The surface that the binder covers is a mostly helical face of a MarR family transcriptional regulator from Bacillota, a family best known as DNA-binding repressors and activators. The binder is a nanobody of 115 residues. Structures and outcomes alike are computed, plausible estimates from a prediction model rather than measurements.

Target sequence: MDYRALAENLIGLRALLYRMPAIRKLSALERGTFSALNYLAAHREGVHPKELSEKMGISSARVAALLNHMEREGLAARTTDPGDHRQILVLVTEAGERLNRDRTEEAVDIMARAFEELGPEEAEAFLRINRKLVQYFMRQT
Starting nanobody sequence: EVQLVESGGGLVQTGDSLRLSCAASGSNIILYATAWFRQAPGKQRELVARVAYLVAPKYADFAKVRFTISRDTAKQTVYLQMSSLRPEDTAVYYCAVDDDRKTYWGQGTQVTVSS

This is the structural model for those sequences.
Amino acid sequence: MDYRALAENLIGLRALLYRMPAIRKLSALERGTFSALNYLAAHREGVHPKELSEKMGISSARVAALLNHMEREGLAARTTDPGDHRQILVLVTEAGERLNRDRTEEAVDIMARAFEELGPEEAEAFLRINRKLVQYFMRQT
Amino acid sequence: EVQLVESGGGLVQTGDSLRLSCAASGSNIILYATAWFRQAPGKQRELVARVAYLVAPKYADFAKVRFTISRDTAKQTVYLQMSSLRPEDTAVYYCAVDDDRKTYWGQGTQVTVSS
């Protein structure tokens, strides 16, 4: 098996795939506003900005800019932590939860239609293979 | 092989809140969809809530307002925060991890809500 040739082919195919508008919508969920929004929606009690910085792997300055943007858009709100008024809690708004659901549903529909075209065996194999790759690369870090 | 252990159930009164925990081991739960199900006596097991990485949590209609699923992947724990509990919420609650071909289940934790 020539793994170098397979890797070269994969790099080309992934580059083509990520140019597709539908795939860009999926990729957007992984970045910036939507990554933070998803995290906040799964933690409705509120999170500290430091937790967002750690979970997203970005600086505190980058988190602050992101939260400023999200507040301007009405997707998140900052408030004092009732248990520690020196700290800030970030909460998702109703509008933020709605946007998170809508964008998630759109992305799921895109991939579900692609999986229907591939059929059940290939769809399940795709998920299994991707999980193995994530596990492999997680061990490298 | 994922192993799941639920805790936090008990007897509470109508209107109370309760937080269920599910400790996971054997694999990293960030790699899977994780969920809470419940089963009342004589009824089928039903989805309560489900969450996956970067996917908005999904809730059953009865849970949309009153329950919140969350995860702490550093602690490998899945939570279900339940509020405004009602007698019809009485059930055994199960943590689940879905591996597309197989669902791993915990043994369950009993929640009983009295009038």

Numbering is sequential along each chain shown, not an antibody scheme. The target's helices present acidic and polar residues (Glu30, Ser35, Asn38), a polar and basic stretch (Asn100, Arg101, Thr104), and a region where Glu124, Arg128 and Arg131 lie among Leu127, Val134, Gln135 and Met138. Arg44 sits in a loop. In the starting design, CDR1 and CDR3 of the binder meet around target Arg131, CDR2 lies along Asn38 and Thr104, and framework residues Phe67 and Thr68 hydrogen-bond to Arg44.

The first candidate combines Leu31→Gln in CDR1, Leu54→Arg in CDR2 and Asp98→Tyr in CDR3. Leu31 packs against target Arg131, Val134 and Gln135, and its backbone hydrogen-bonds to Arg131. Leu54 covers Glu30 and Asn38, with a backbone hydrogen bond to Asn38, while Asp98 has no steady target contact. In silico, the triple variant's affinity declines relative to the starting design, which is kept. None of the three new side chains is placed with confidence, so the contacts do not explain the result, though losing two greasy leucines may contribute.

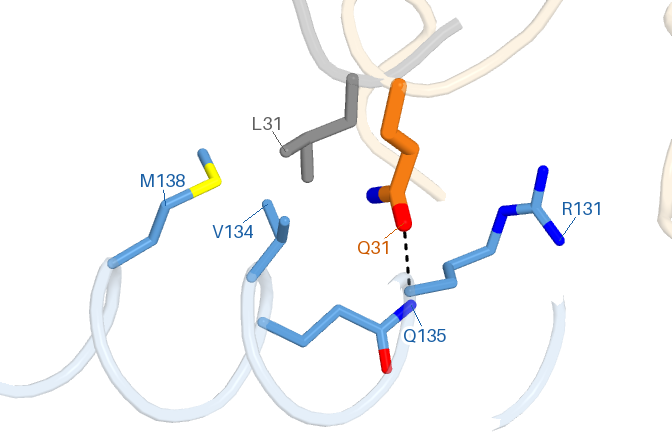
Leu31→Gln beside target Arg131, Val134, Gln135 and Met138, with the old side chain in gray, the new one in orange and the target in blue. Here and below, any dashes link polar atoms that lie close in one sampled model; a bond that most other predictions lack is treated as absent in the text.

The next candidate carries one swap, Asp99→Thr in CDR3. Asp99 only grazes target Arg131. Bottom line on Asp99→Thr: predicted binding is about the same, and the starting design stays in place. Thr99 makes no steady contact with the target. The likely reason is that so marginal a contact has little to lose, even with a negative charge removed.

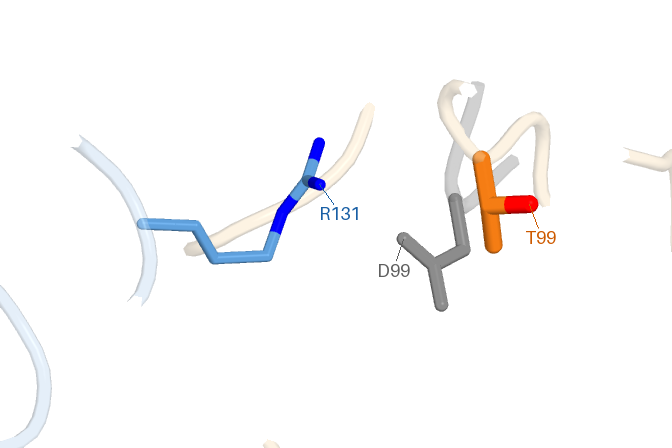
Asp99→Thr in CDR3, with target Arg131 drawn.

Another candidate joins Tyr32→Asp in CDR1 to Asp99→Gln and Asp100→Gly in CDR3. Tyr32 packs against target Arg131, which Asp99 grazes; Asp100 forms a salt bridge with Arg131 and touches Leu127. Adding this trio to the binder should make binding tighter, and it becomes the best design so far. Asp32 now holds the salt bridge to Arg131, Gln99 packs on the same arginine, and Gly100 keeps only a faint touch on Leu127. Binder Ser27 gains a hydrogen bond to Arg131 and binder Arg101 packs on Glu124, while Leu31 loses its backbone hydrogen bond. An acid at position 32 suits the basic Arg131, but the three swaps cannot be credited separately.

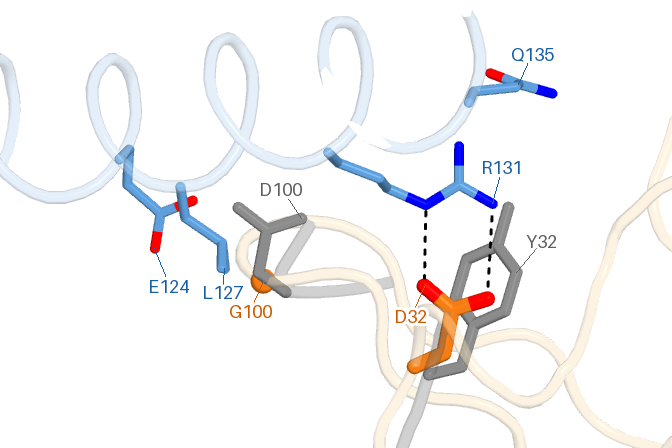
Tyr32→Asp and Asp100→Gly near target Glu124, Leu127, Arg131 and Gln135.

Attention moves to CDR2 with Ala56→Leu. Ala56 packs among target Asn100, Arg101 and Thr104, and its backbone hydrogen-bonds to Thr104. In silico, the Ala56→Leu variant's affinity falls far below that of the best design so far, which is unchanged. Leu56 has no reliable predicted placement. Its extra bulk is the probable difficulty where alanine sits so close to the target.

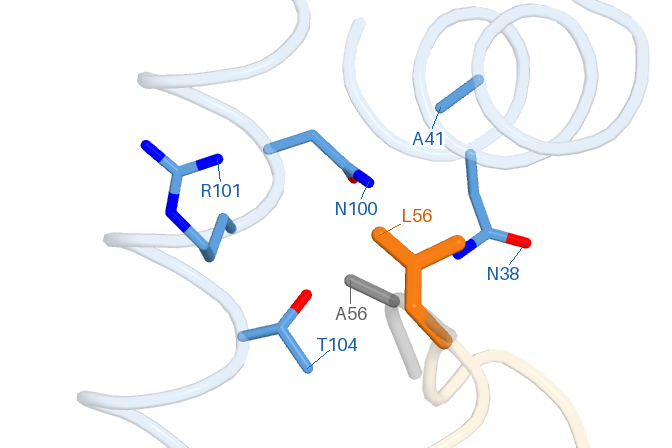
Ala56→Leu among target Asn38, Ala41, Asn100, Arg101 and Thr104.

Two neighboring CDR2 swaps come together next, Leu54→Met and Val55→Leu. Leu54 packs on target Glu30 and Asn38 and hydrogen-bonds to Asn38 through its backbone; Val55 packs on Thr104. Bottom line on Leu54→Met with Val55→Leu: improved predicted binding, and the pair is carried forward. Met54 keeps the backbone hydrogen bond and packs on Glu30 and Ser35, Leu55 stays against Thr104, and framework Thr68 now reaches Ala42. Longer hydrophobic side chains may fill this area better, though the pair does not show which swap matters.

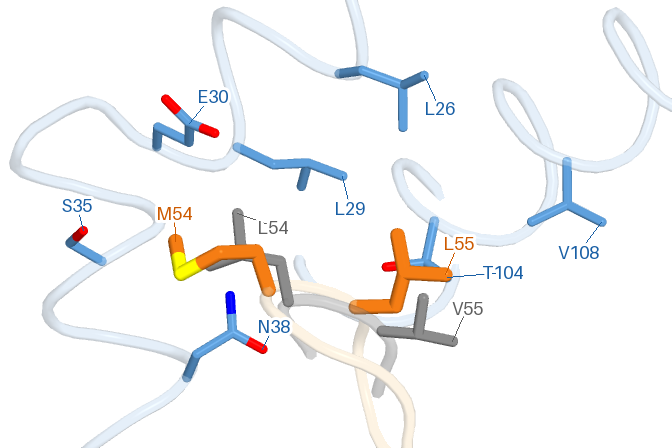
Leu54→Met and Val55→Leu near target Leu26, Leu29, Glu30, Ser35, Asn38, Thr104 and Val108.

The following candidate pairs Asp32→Tyr, which restores the starting residue, with Ala56→Gly. Asp32 forms the salt bridge to target Arg131; Ala56 packs on Asn100, Arg101 and Thr104 and hydrogen-bonds to Thr104 through its backbone. Adding both swaps to the binder should make binding much weaker, so the best design so far stands. Tyr32 still packs on Arg131 but without the salt bridge, and Gly56 retains only the backbone hydrogen bond. Lost charge pairing and lost side-chain packing are both plausible causes, and they cannot be separated here.

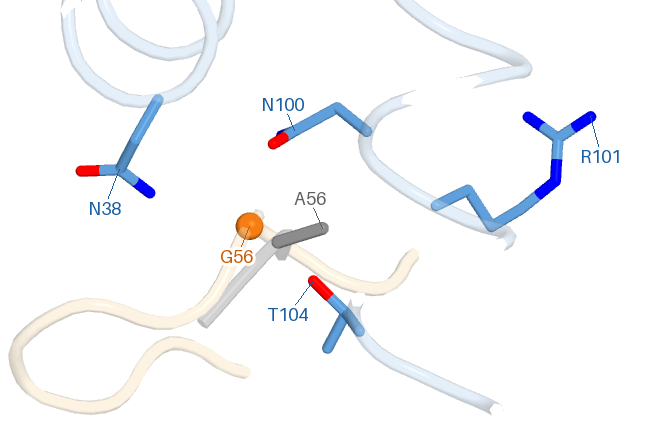
Ala56→Gly beside target Asn38, Asn100, Arg101 and Thr104.

Also in CDR2, Pro57→Ala is tried alone. Pro57 touches target Ala42 in the starting design but has no steady target contact in the best design so far. In silico, the Pro57→Ala variant's affinity improves over the running best, and the swap is kept. Ala57 makes no steady contact either, while Ile30 in CDR1 now packs on target Met138. How a swap at position 57 would bring that about is not clear from the contacts.

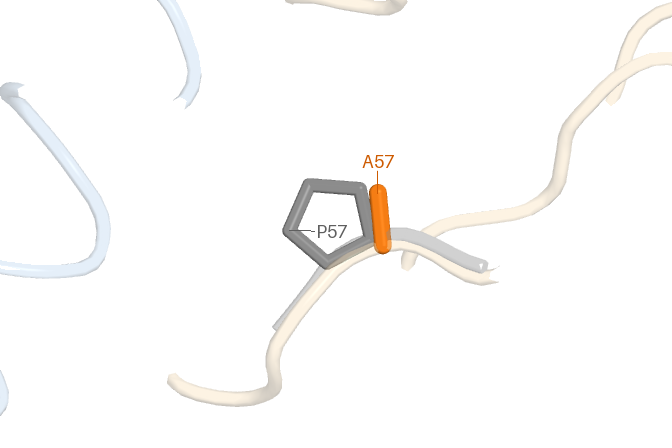
Pro57→Ala in CDR2, with no target residue close enough to be drawn.

Leu31→Gln now returns by itself. Leu31 packs on target Arg131, Val134 and Gln135. Bottom line on Leu31→Gln: poorer predicted binding, and the swap is dropped. Gln31 still packs on Arg131 and Gln135 but leaves Val134, and the hydrogen bond from binder Ser27 to Arg131 disappears. A polar amide is probably a poorer partner than leucine for the hydrophobic Val134.

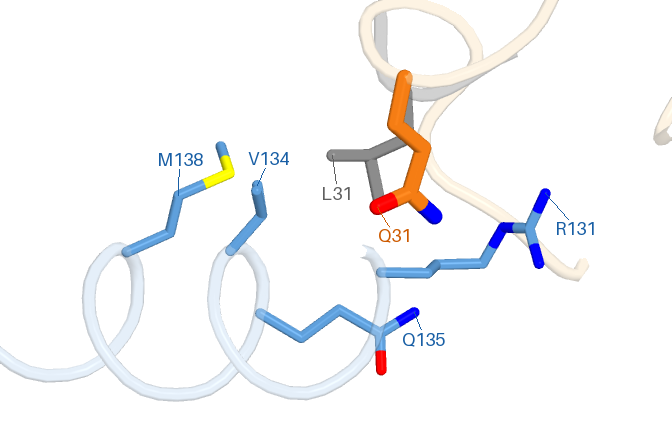
Leu31→Gln on the best design so far, near target Arg131, Val134, Gln135 and Met138.

A pair of conservative swaps follows, Asp32→Glu in CDR1 and Leu55→Val in CDR2. Asp32 holds the salt bridge to target Arg131, and Leu55 packs on Thr104. Adding the pair to the binder should make binding weaker, and neither swap is kept. Both direct contacts survive, yet three others vanish: Ser27 to Arg131, the Phe67 backbone hydrogen bond to Arg44, and Thr68 against Ala42. The changed side-chain lengths may disturb the fit, but the two effects remain entangled.

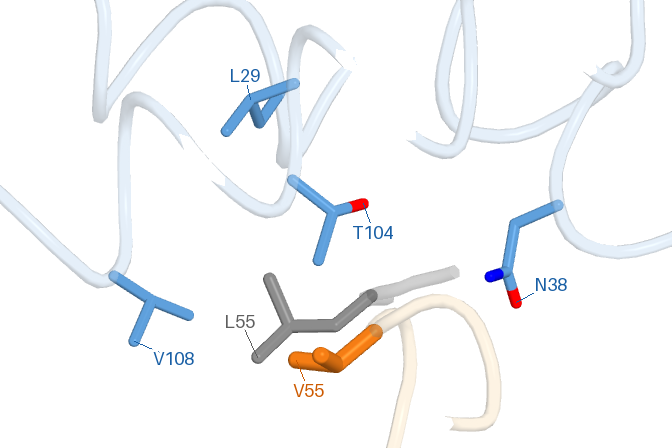
Leu55→Val near target Leu29, Asn38, Thr104 and Val108.

The next candidate combines Asn28→Tyr and Leu31→Trp in CDR1 with Ala56→Gly in CDR2. Asn28 lightly touches target Arg131 and Met138, and Leu31 packs on Arg131, Val134 and Gln135. Ala56 packs on Asn100, Arg101 and Thr104, with backbone hydrogen bonds to Asn38 and Thr104. In silico, the triple variant's affinity drops far below the running best, which remains in place. No replacement has a dependable predicted position. Two large aromatic rings may crowd CDR1, but the contacts cannot confirm this or assign the loss to one swap.

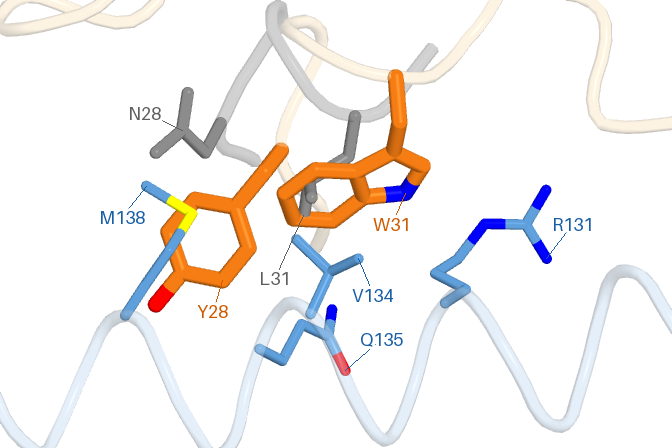
Asn28→Tyr and Leu31→Trp near target Arg131, Val134, Gln135 and Met138.

Ile30→Phe is a single CDR1 swap. Ile30 packs on target Met138. Bottom line on Ile30→Phe: much poorer predicted binding, and isoleucine stays. Phe30 has no steady contact with the target. Its larger aromatic side chain probably does not fit the space that isoleucine uses.

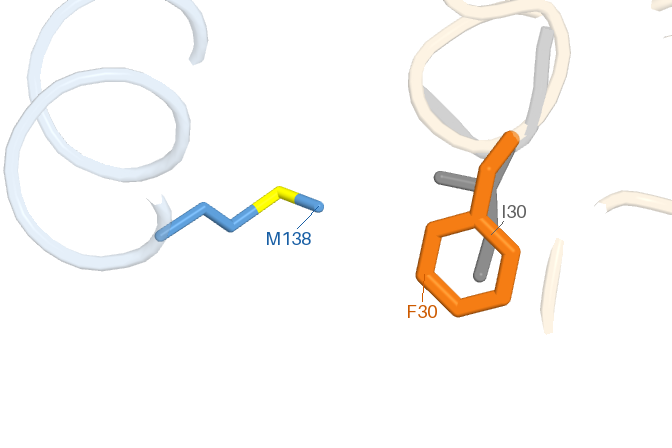
Ile30→Phe in CDR1, with target Met138 drawn.

Position 56 is tested alone again, this time with Ala56→Ile. Ala56 packs on target Asn100, Arg101 and Thr104, and its backbone hydrogen-bonds to Asn38 and Thr104. Adding Ala56→Ile to the binder should make binding much weaker, so alanine is retained. Ile56 keeps Asn100, Arg101 and the bond to Asn38 but loses Thr104 altogether, and the hydrogen bonds from Phe67 and Thr68 to Arg44 go too. The larger side chain probably pushes this part of the binder out of place.

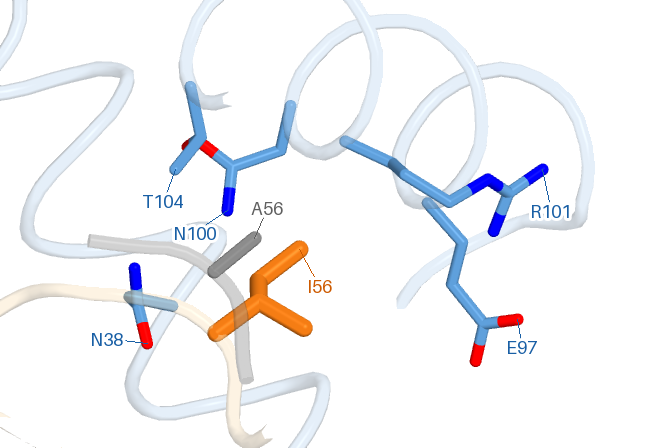
Ala56→Ile near target Asn38, Glu97, Asn100, Arg101 and Thr104.

A further candidate carries Leu55→Tyr and Ala56→Tyr in CDR2 with Arg101→Lys in CDR3. Leu55 packs on target Thr104, and Ala56 has the packing and backbone bonds just described. Binder Arg101 packs on Glu124 but lies near the like-charged Arg128. In silico, this variant's affinity is far below the running best, which is left as it was. Tyr55 reaches Thr104 and Val108, Tyr56 packs on Arg101 and Thr104 and hydrogen-bonds to Glu105, and Lys101 forms a salt bridge with Glu124. Against these gains, Ser27 loses Arg131, Ile30 loses Met138 and Met54 loses Ser35. Two bulky tyrosines may displace the rest of the interface, though the swaps are not separated.

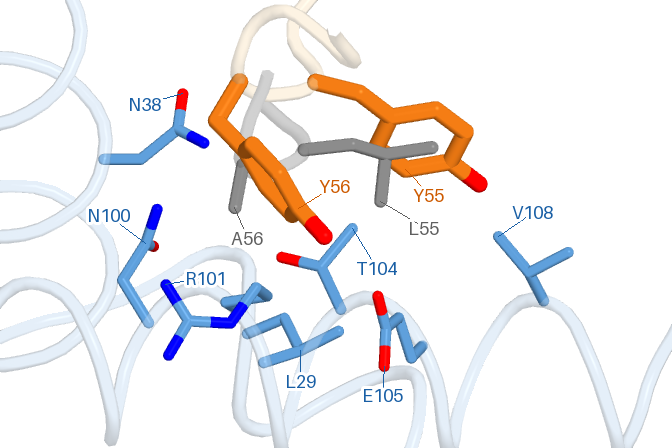
Leu55→Tyr and Ala56→Tyr near target Leu29, Asn38, Asn100, Arg101, Thr104, Glu105 and Val108.

Asp32→Ile is examined alone. Asp32 makes the salt bridge to target Arg131. Bottom line on Asp32→Ile: much poorer predicted binding, and aspartate is kept. Ile32 is not confidently placed. An uncharged, greasy side chain cannot pair with the arginine's positive charge, which is the likely reason.

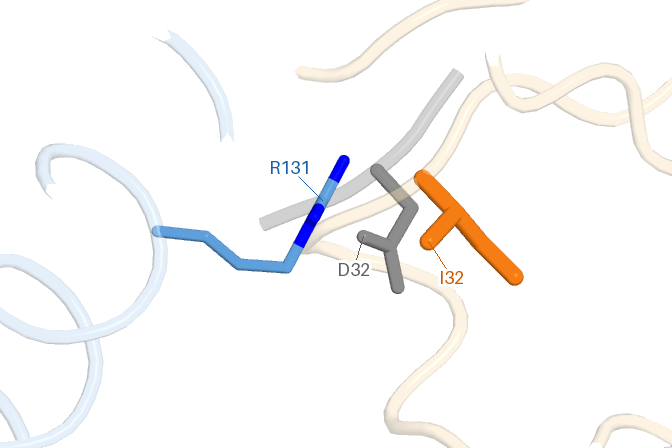
Asp32→Ile in CDR1, with target Arg131 drawn.

One more candidate joins Ser27→Asp and Leu31→Gln in CDR1 to Arg101→Lys in CDR3. Ser27 hydrogen-bonds to target Arg131, Leu31 packs on Arg131, Val134 and Gln135, and binder Arg101 packs on Glu124. Adding all three to the binder should make binding weaker, and none is adopted. Asp27 merely brushes Gln135, Gln31 keeps only Arg131, and Lys101 stays on Glu124, while Asn28 gains Met138. Replacing leucine with a polar side chain probably contributes, as it does when tried alone; the other two shares are unknown.

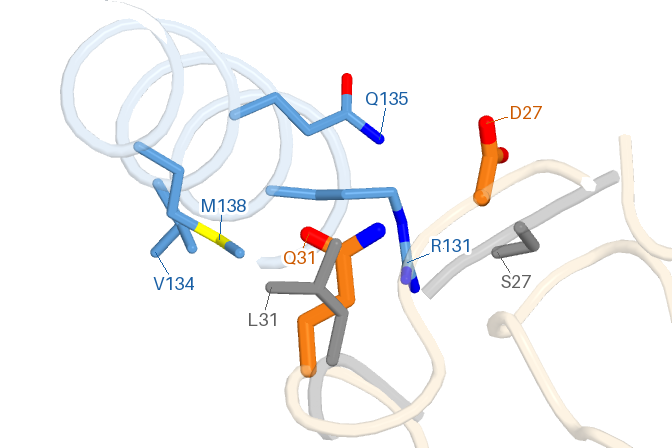
Ser27→Asp and Leu31→Gln near target Arg131, Val134, Gln135 and Met138.

The best design overall is therefore the one reached with Pro57→Ala. It also carries Tyr32→Asp, Leu54→Met, Val55→Leu, Asp99→Gln and Asp100→Gly. Its predicted binding is far better than the starting design's, with moderate confidence in the modelled interface.

Final nanobody sequence: EVQLVESGGGLVQTGDSLRLSCAASGSNIILDATAWFRQAPGKQRELVARVAYMLAAKYADFAKVRFTISRDTAKQTVYLQMSSLRPEDTAVYYCAVDQGRKTYWGQGTQVTVSS

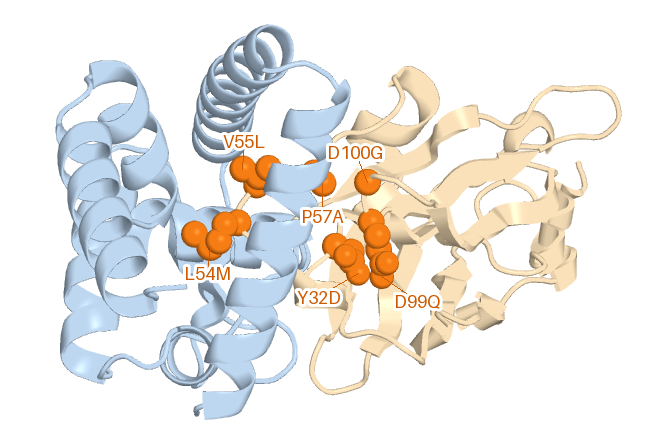
The whole final complex, with the target in pale blue, the binder in pale orange and the side chains that differ from the start as orange spheres.

For this target, the predictions favor a short acid at binder position 32, facing Arg131: isoleucine alone is much worse, while the losses with tyrosine and glutamate come in combinations. Position 31 favors leucine over glutamine against Val134, and position 30 favors isoleucine over phenylalanine near Met138. Position 56 favors alanine, small enough to sit by Asn100, Arg101 and Thr104; leucine and isoleucine each cost heavily alone, and glycine and tyrosine appear only in much weaker combinations. Methionine at 54 and leucine at 55 are favored as a pair, with individual merits unresolved. Alanine at 57 helps without touching the target. In CDR3, glutamine at 99 and glycine at 100 are supported only alongside Asp32, and lysine at 101 remains undecided. The framework contacts of Phe67 and Thr68 with Arg44 seem worth preserving, though neither residue is varied. Above all, the predictions advise against bulk at position 56 and against giving up the negative charge opposite Arg131.